Side-chain preferences of a minibinder modelled against a high-potential iron-sulfur protein

The target was a high-potential iron-sulfur protein, a member of a family of small electron carriers.

Target sequence: MNSQNRINRRKFLKLGVAAGGSAIAMTAIPINLVASDEVAMDEPLAQAMGYVKDAATVDTGKFPKRAGEAGAKQFCNNCALYAGEVDAETAPCSIFQNRLVRGAGWCNAWVAKA

Starting binder, 89 residues: SSAKQIMLMFAVTIYNIMEENPKSKKDAEKAKELIKKMTDAMASGNEEEYEKHFDESIELARESFKDDPKAREKFEREEDEFEEAMAQQ

Co-folded model of the target and the binder:
Amino acid sequence: MNSQNRINRRKFLKLGVAAGGSAIAMTAIPINLVASDEVAMDEPLAQAMGYVKDAATVDTGKFPKRAGEAGAKQFCNNCALYAGEVDAETAPCSIFQNRLVRGAGWCNAWVAKA
Amino acid sequence: SSAKQIMLMFAVTIYNIMEENPKSKKDAEKAKELIKKMTDAMASGNEEEYEKHFDESIELARESFKDDPKAREKFEREEDEFEEAMAQQ
Repeated sequence: MNSQNRINRRKFLKLGVAAGGSAIAMTAIPINLVASDEVAMDEPLAQAMGYVKDAATVDTGKFPKRAGEAGAKQFCNNCALYAGEVDAETAPCSIFQNRLVRGAGWCNAWVAKA
Repeated sequence: SSAKQIMLMFAVTIYNIMEENPKSKKDAEKAKELIKKMTDAMASGNEEEYEKHFDESIELARESFKDDPKAREKFEREEDEFEEAMAQQ
């Protein structure tokens, strides 16, 4: 069972990326995506990732990644997936389809910048 | 729409597992580089590069966790959930 799932993963990747991935269509729409919606904290994906607009409000019992001294330094504005400068109040985040997240926020997909 | 998002979330999950485990932490910088390449490919609409770097993240994880049963078991559970989520797309 698990072996078949792992073998089939390449088929799923092809289908998934193809379905979402017309380069021309993406470039035809970007203006609206850049200027578009801010992620709401009550969206299913935002709740699943623990996205909050103020990182100090993270429930570290549910998301222990942000617990402790090292975790408390994690913010969207120092995440590799945040497409803005550290002082930008909001910027696109790749996890949320390039919709805007708060730079002072956080989510469980946080990844350190290089 | 959701498929690229699910793939990126799994690549980040791989990075998180590597950061949590001393034996695999040496590979976390490479995993982070692959995530950035995936986001660059998504931004430029380059589907082939997105898939390539995702596959590289998977292969890096398999090599990094092969001798770490705890990390490997967590990776395999997350891979099963990823495959189920993709199958629903």

The site initially had two parts. Binder helices 1 and 2 lay against a largely nonpolar surface that included target Leu45, Met49, Ile95, Ala109 and Val111, while helices 3 and 4 met the target's arginine-rich N-terminal segment. All structures and outcomes were computed by structure prediction rather than measured. Each trial was compared with the best design up to that point, called the parent sequence.

In the first trial, the model indicated that Met9Ile/Ser44Ala probably enhanced recognition of the target. On helix 1, Met9 had packed against target Leu45 and Met49, whereas Ile9 met Leu45 and Ile95 in a shifted pose. Position 44, on helix 2, made no lasting contact in either form. A branched hydrocarbon plausibly suited this nonpolar patch, although the two mutations were not separated. Both entered the parent sequence.

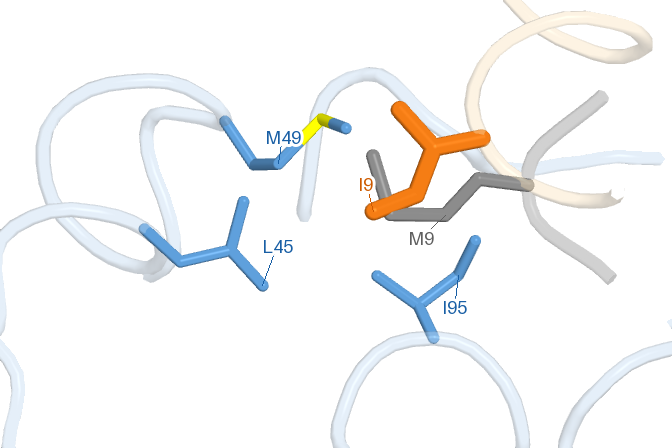
Met9Ile beside target Leu45, Met49 and Ile95, with the old side chain in gray, the new in orange and target residues in blue. Throughout, dashed lines are the polar contacts of just the one model drawn; the description keeps to bonds found in a majority of the models.

The Val12Ala form of the binder was predicted to grip the target less tightly. Val12, on helix 1, had rested on target Ala109, and the variant could not be placed reliably. Removing two methyl groups may have left too little side chain to reach so small a partner. Valine was retained.

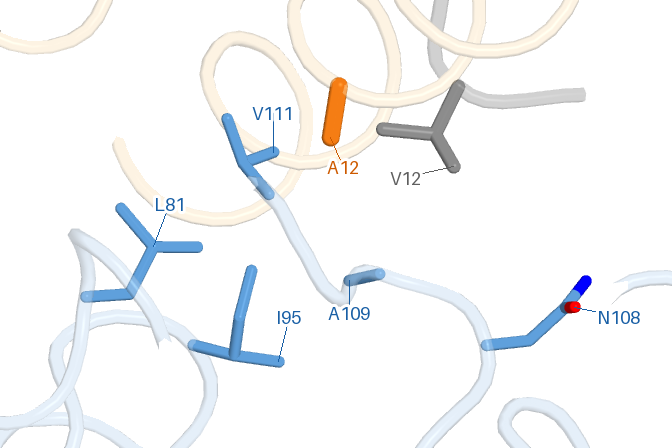
Val12Ala with target Leu81, Ile95, Asn108, Ala109 and Val111.

After Ser2Lys/Ala43Gln, the binder was expected to hold the target much more tightly than the parent sequence did. At the start of helix 1, Ser2 had only grazed target Gln97, but Lys2 packed against Thr27 and hydrogen-bonded to its backbone. Position 43, on helix 2, remained without a steady partner. The reach of lysine was therefore the likelier explanation, though it was not tested alone. Both mutations were carried forward.

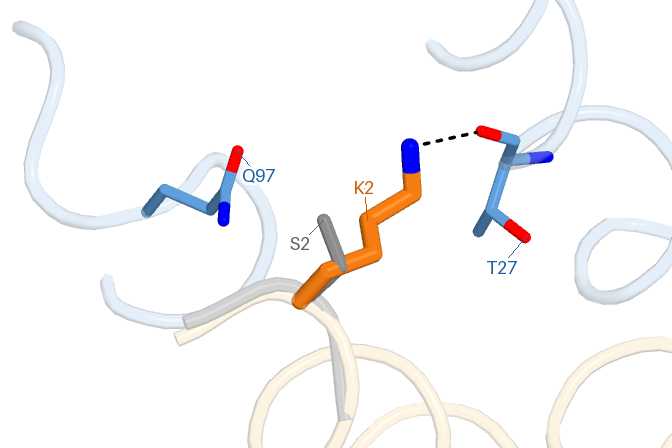
Ser2Lys with target Thr27 and Gln97, the old binder overlaid on the new pose.

Relative to the parent sequence, Ala85Met made the predicted interaction much weaker. Ala85, on helix 4, had lightly brushed target Ile24 and Thr27, while methionine found no stable contact. The pose shifted, separating binder Lys2 from Thr27 and Ile9 from target Ala23. The long side chain may not have fitted there, and it was discarded.

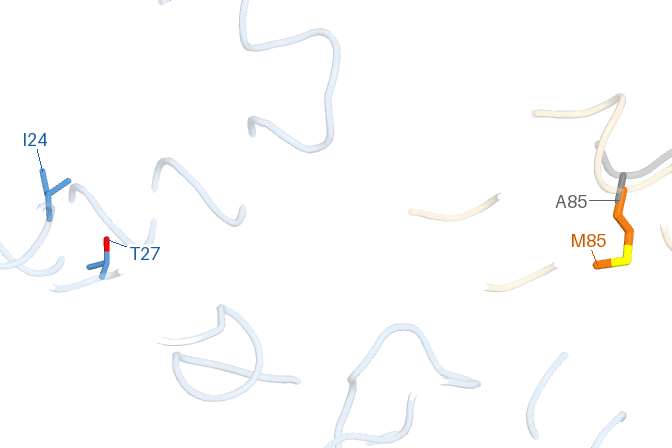
Ala85Met with target Ile24 and Thr27.

According to the model, Lys32His probably impaired recognition severely. On helix 2, Lys32 had packed on target Val111; histidine did so too, adding packing and a backbone hydrogen bond at Ala112. These local gains did not explain the outcome. The cost more likely lay in the accompanying shift, which again broke the contacts with target Thr27 and Ala23. Lysine stayed.

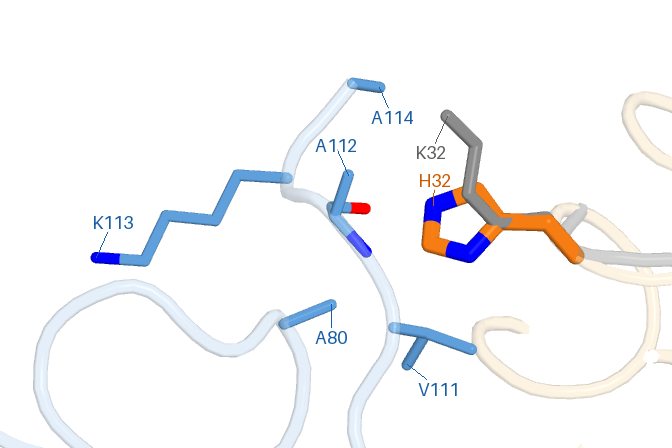
Lys32His with target Ala80 and Val111 through Ala114, the old binder overlaid on the new pose.

The Glu78Thr/Glu81Pro binder had a far looser computed grip. On helix 4, Glu78 had hydrogen-bonded to target Ser22, and Glu81 had formed a salt bridge with Lys14 and packed on Ile24. Neither replacement kept a steady contact, and the pose moved. Both negative charges were gone, and proline may also have distorted the helix. Neither mutation was kept.

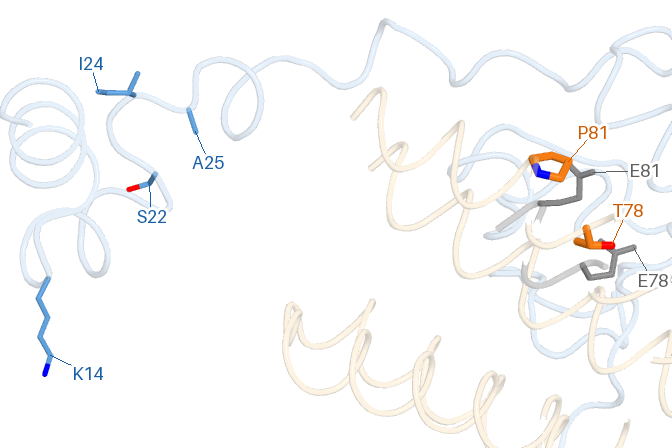
Glu78Thr/Glu81Pro with target Lys14, Ser22, Ile24 and Ala25.

With Leu8Asn/Glu78Leu, the binder was predicted to hold on much more loosely than its parent, and no reliable pose emerged. Leu8, on helix 1, had packed against target Ser94 and Ile95, a setting presumably ill suited to a polar amide. Leucine at position 78 could not reproduce the hydrogen bond to target Ser22. Either change might have been responsible, and both were dropped.

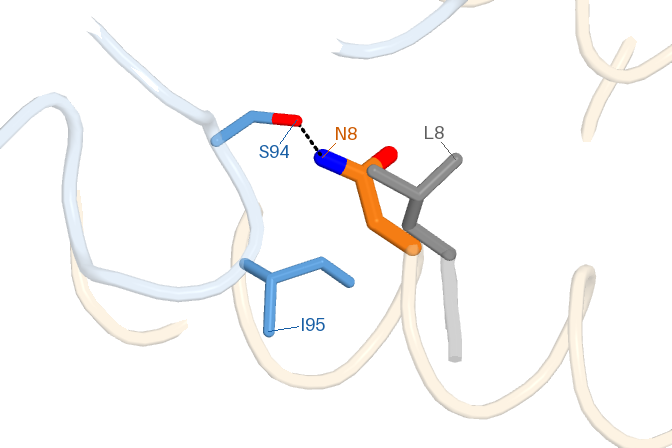
Leu8Asn with target Ser94 and Ile95.

Phe10Trp/Val12Thr greatly weakened the modelled interaction. On helix 1, Phe10 had packed on target Ile24, but Trp10 met Leu13 in a different pose. Thr12 kept the contact with target Ala109 and added Val111. The larger ring may have forced the rearrangement, or the hydroxyl may have been unfavorable on a nonpolar surface. The parent sequence was unchanged.

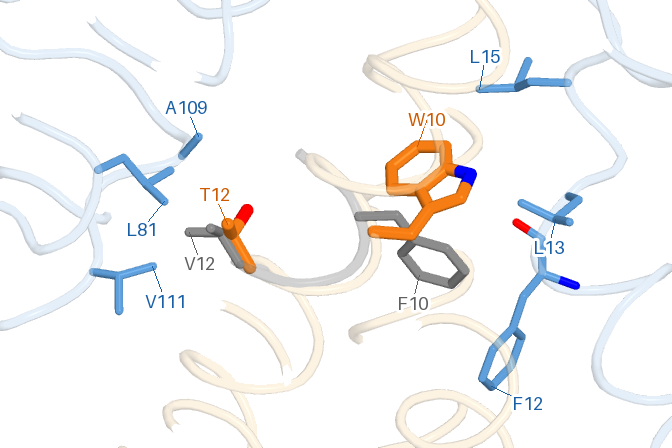
Phe10Trp/Val12Thr with target Phe12, Leu13, Leu15, Leu81, Ala109 and Val111, the old binder overlaid on the new pose.

The model suggested that Gln5Thr/Gln88Tyr probably impaired recognition greatly. Gln5, on helix 1, had hydrogen-bonded to the backbone of target Ile95 and packed on Gln97; threonine, apparently too short, only skimmed them. The pose shifted, and binder Ile9 lost target Leu45 and Met49. Position 88, on helix 4, had no steady contact before or after, which pointed tentatively to position 5. The pair was rejected.

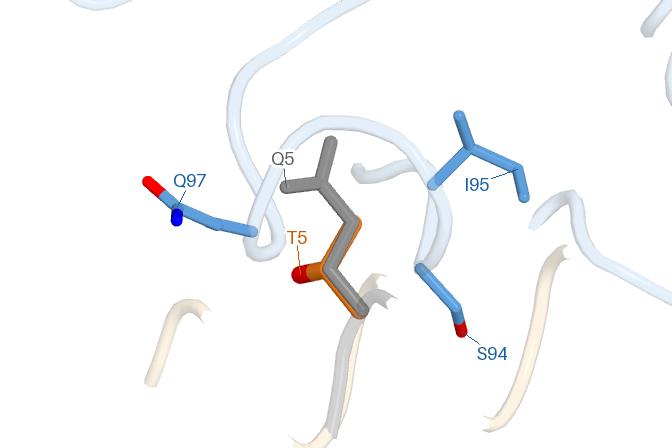
Gln5Thr with target Ser94, Ile95 and Gln97, the old binder overlaid on the new pose.

The Lys36Arg form was predicted to grip the target more tightly. In the parent sequence, this helix 2 lysine had no persistent partner. Arginine hydrogen-bonded to the backbone of target Ala112 and packed on the C-terminal Ala114. Since the positive charge was conserved, the benefit probably came from the reach and multiple hydrogen-bond donors of the guanidinium group. Arg36 joined the parent sequence.

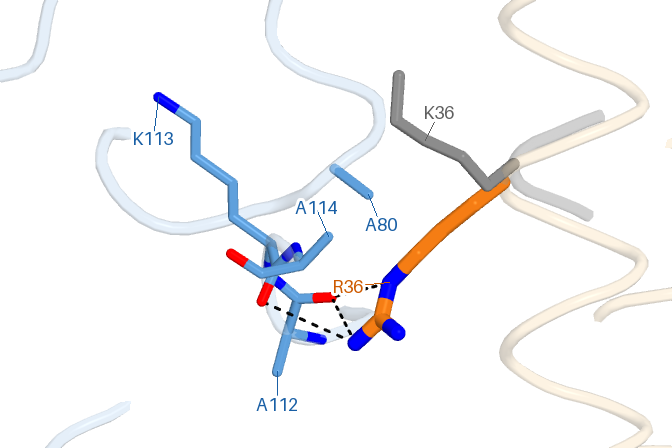
Lys36Arg with target Ala80, Ala112, Lys113 and Ala114.

After Val12Ala was applied to this updated parent, the expected hold on the target was far looser. Valine had still been packing on target Ala109, and alanine again gave no dependable pose. The added arginine evidently could not compensate for the smaller side chain, so Val12 remained.

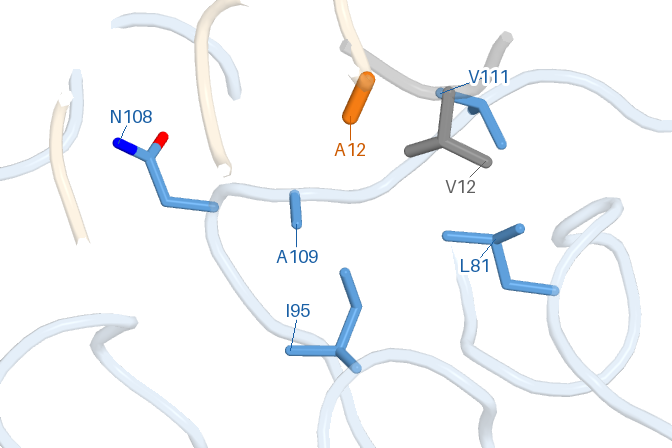
Val12Ala in the updated parent, with target Leu81, Ile95, Asn108, Ala109 and Val111.

Compared with the parent sequence, Lys2Glu/Glu78Arg made the computed interaction much weaker. Glu2 gave up target Thr27 and merely brushed Gln97, consistent with a carboxylate being unable to donate a hydrogen bond to the backbone. Arg78 lost target Ser22. As the pose shifted, binder Ile6 left Thr27 and Ile9 left Ala23 and Ile24. Neither charge reversal was adopted.

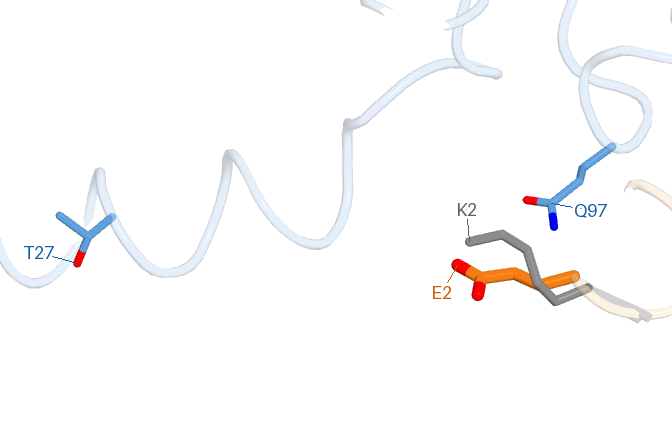
Lys2Glu with target Thr27 and Gln97.

By the model's estimate, Gln5Met/Ala85Val probably harmed recognition considerably. Met5 packed on target Thr27, Ile95 and Gln97 but lacked glutamine's hydrogen bond to the Ile95 backbone. Val85, like alanine, only grazed the target around Ile24 and Thr27. The extra packing may not have repaid the lost bond, although the valine could also have contributed. Both were set aside.

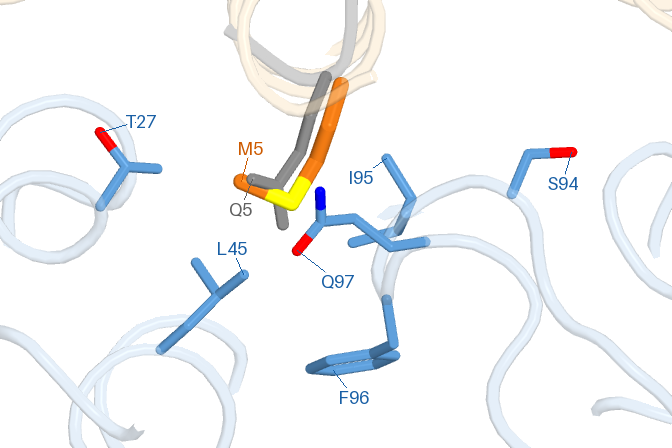
Gln5Met with target Thr27, Leu45 and Ser94 through Gln97.

The Glu78Arg/Glu81Asp binder was predicted to grip far less tightly. Arg78 made no steady contact with target Ser22, and Asp81, though still acidic, lost both Lys14 and Ile24. The pose shifted, pulling binder Lys2 and Ile6 off target Thr27. Aspartate may have been too short, or arginine repelled by the nearby Lys14. Both glutamates were retained.

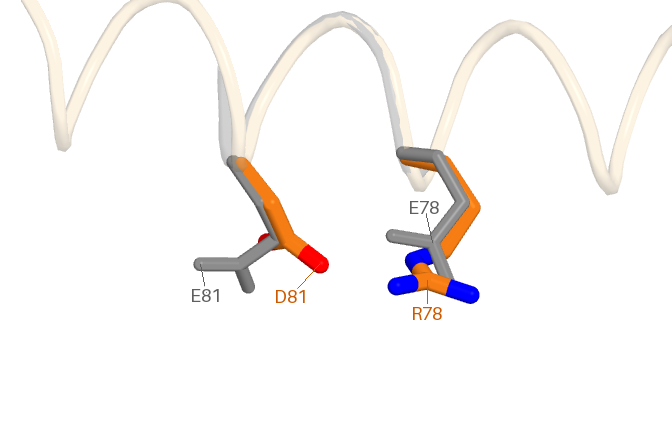
Glu78Arg/Glu81Asp, the old binder overlaid on the new pose, with no target residue close enough to be drawn.

Following Gln5Arg, the modelled hold was much looser than that of the parent sequence, and the binder's position became uncertain. Arginine can donate hydrogen bonds, but its size and charge may have been unsuitable where glutamine had met target Ile95 and Gln97. Gln5 was kept.

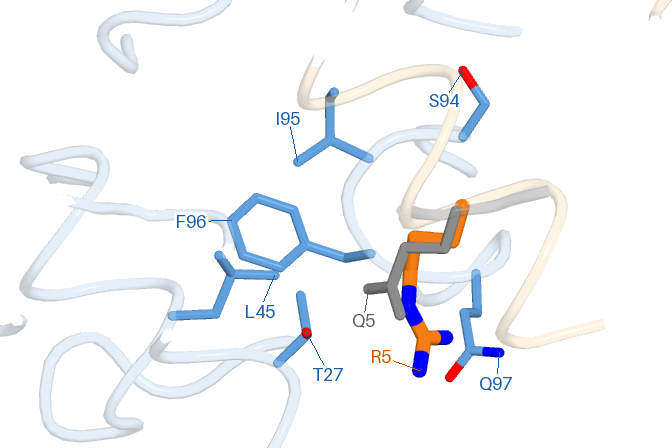
Gln5Arg with target Thr27, Leu45 and Ser94 through Gln97, the variant overlaid on the parent's pose.

Relative to the parent sequence, Lys2Thr/Leu8His left the predicted interaction far weaker, with no trustworthy pose. Threonine probably lacked the reach of Lys2 toward target Thr27, while histidine put a polar ring where Leu8 had packed on target Leu81, Ser94 and Ile95. Their effects could not be separated, and neither was retained.

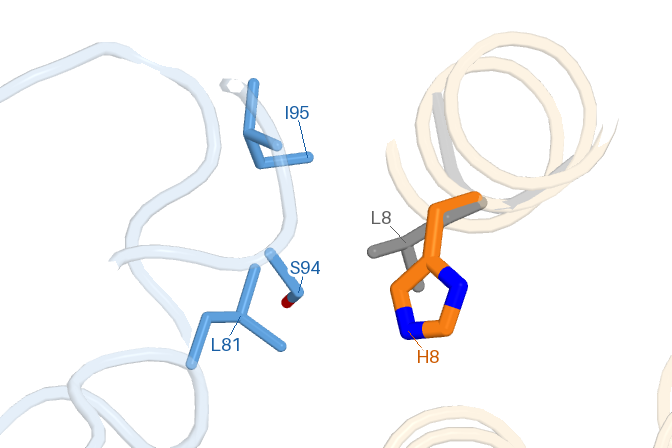
Leu8His with target Leu81, Ser94 and Ile95, the variant overlaid on the parent's pose.

The best design thus carried Ser2Lys/Met9Ile/Lys36Arg/Ala43Gln/Ser44Ala. It had a confidently modelled interface and was predicted to bind far better than the starting binder.

Final sequence: SKAKQIMLIFAVTIYNIMEENPKSKKDAEKAKELIRKMTDAMQAGNEEEYEKHFDESIELARESFKDDPKAREKFEREEDEFEEAMAQQ

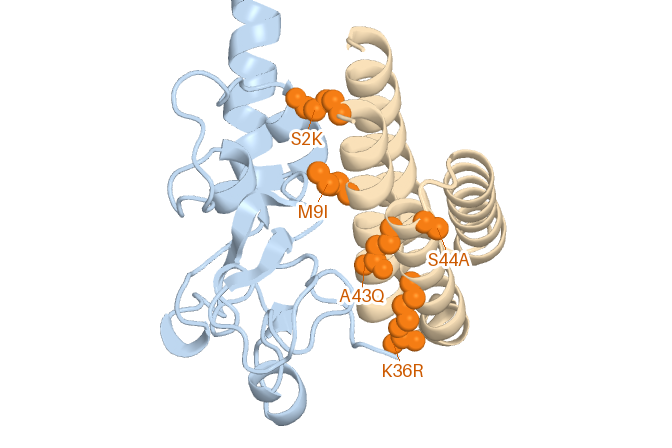
The final complex, with the target in pale blue, the binder in pale orange and side chains differing from the start as orange spheres.

Overall, the predictions favored a nonpolar face on binder helix 1: Leu8 against target Leu81 and Ile95, Ile9 among Ala23, Ile24, Leu45, Met49 and Ile95, Phe10 on Ile24, and Val12 on Ala109. Around it, they favored hydrogen-bond donors able to reach the target's backbone, namely Lys2 to Thr27, Gln5 to Ile95 and Arg36 to Ala112. Binder Lys32 lay on target Val111, while Glu78 and Glu81 engaged Ser22 and Lys14.

The clearest changes to avoid, each tested alone, were alanine at binder position 12, arginine at 5, histidine at 32 and methionine at 85. Paired mutations also argued, less directly, against polar residues at position 8 and against replacing Lys2 or either helix 4 glutamate. Added contacts did not guarantee a better prediction, and shifts that pulled helix 1 away from target Ala23 or Thr27 were repeatedly disfavored.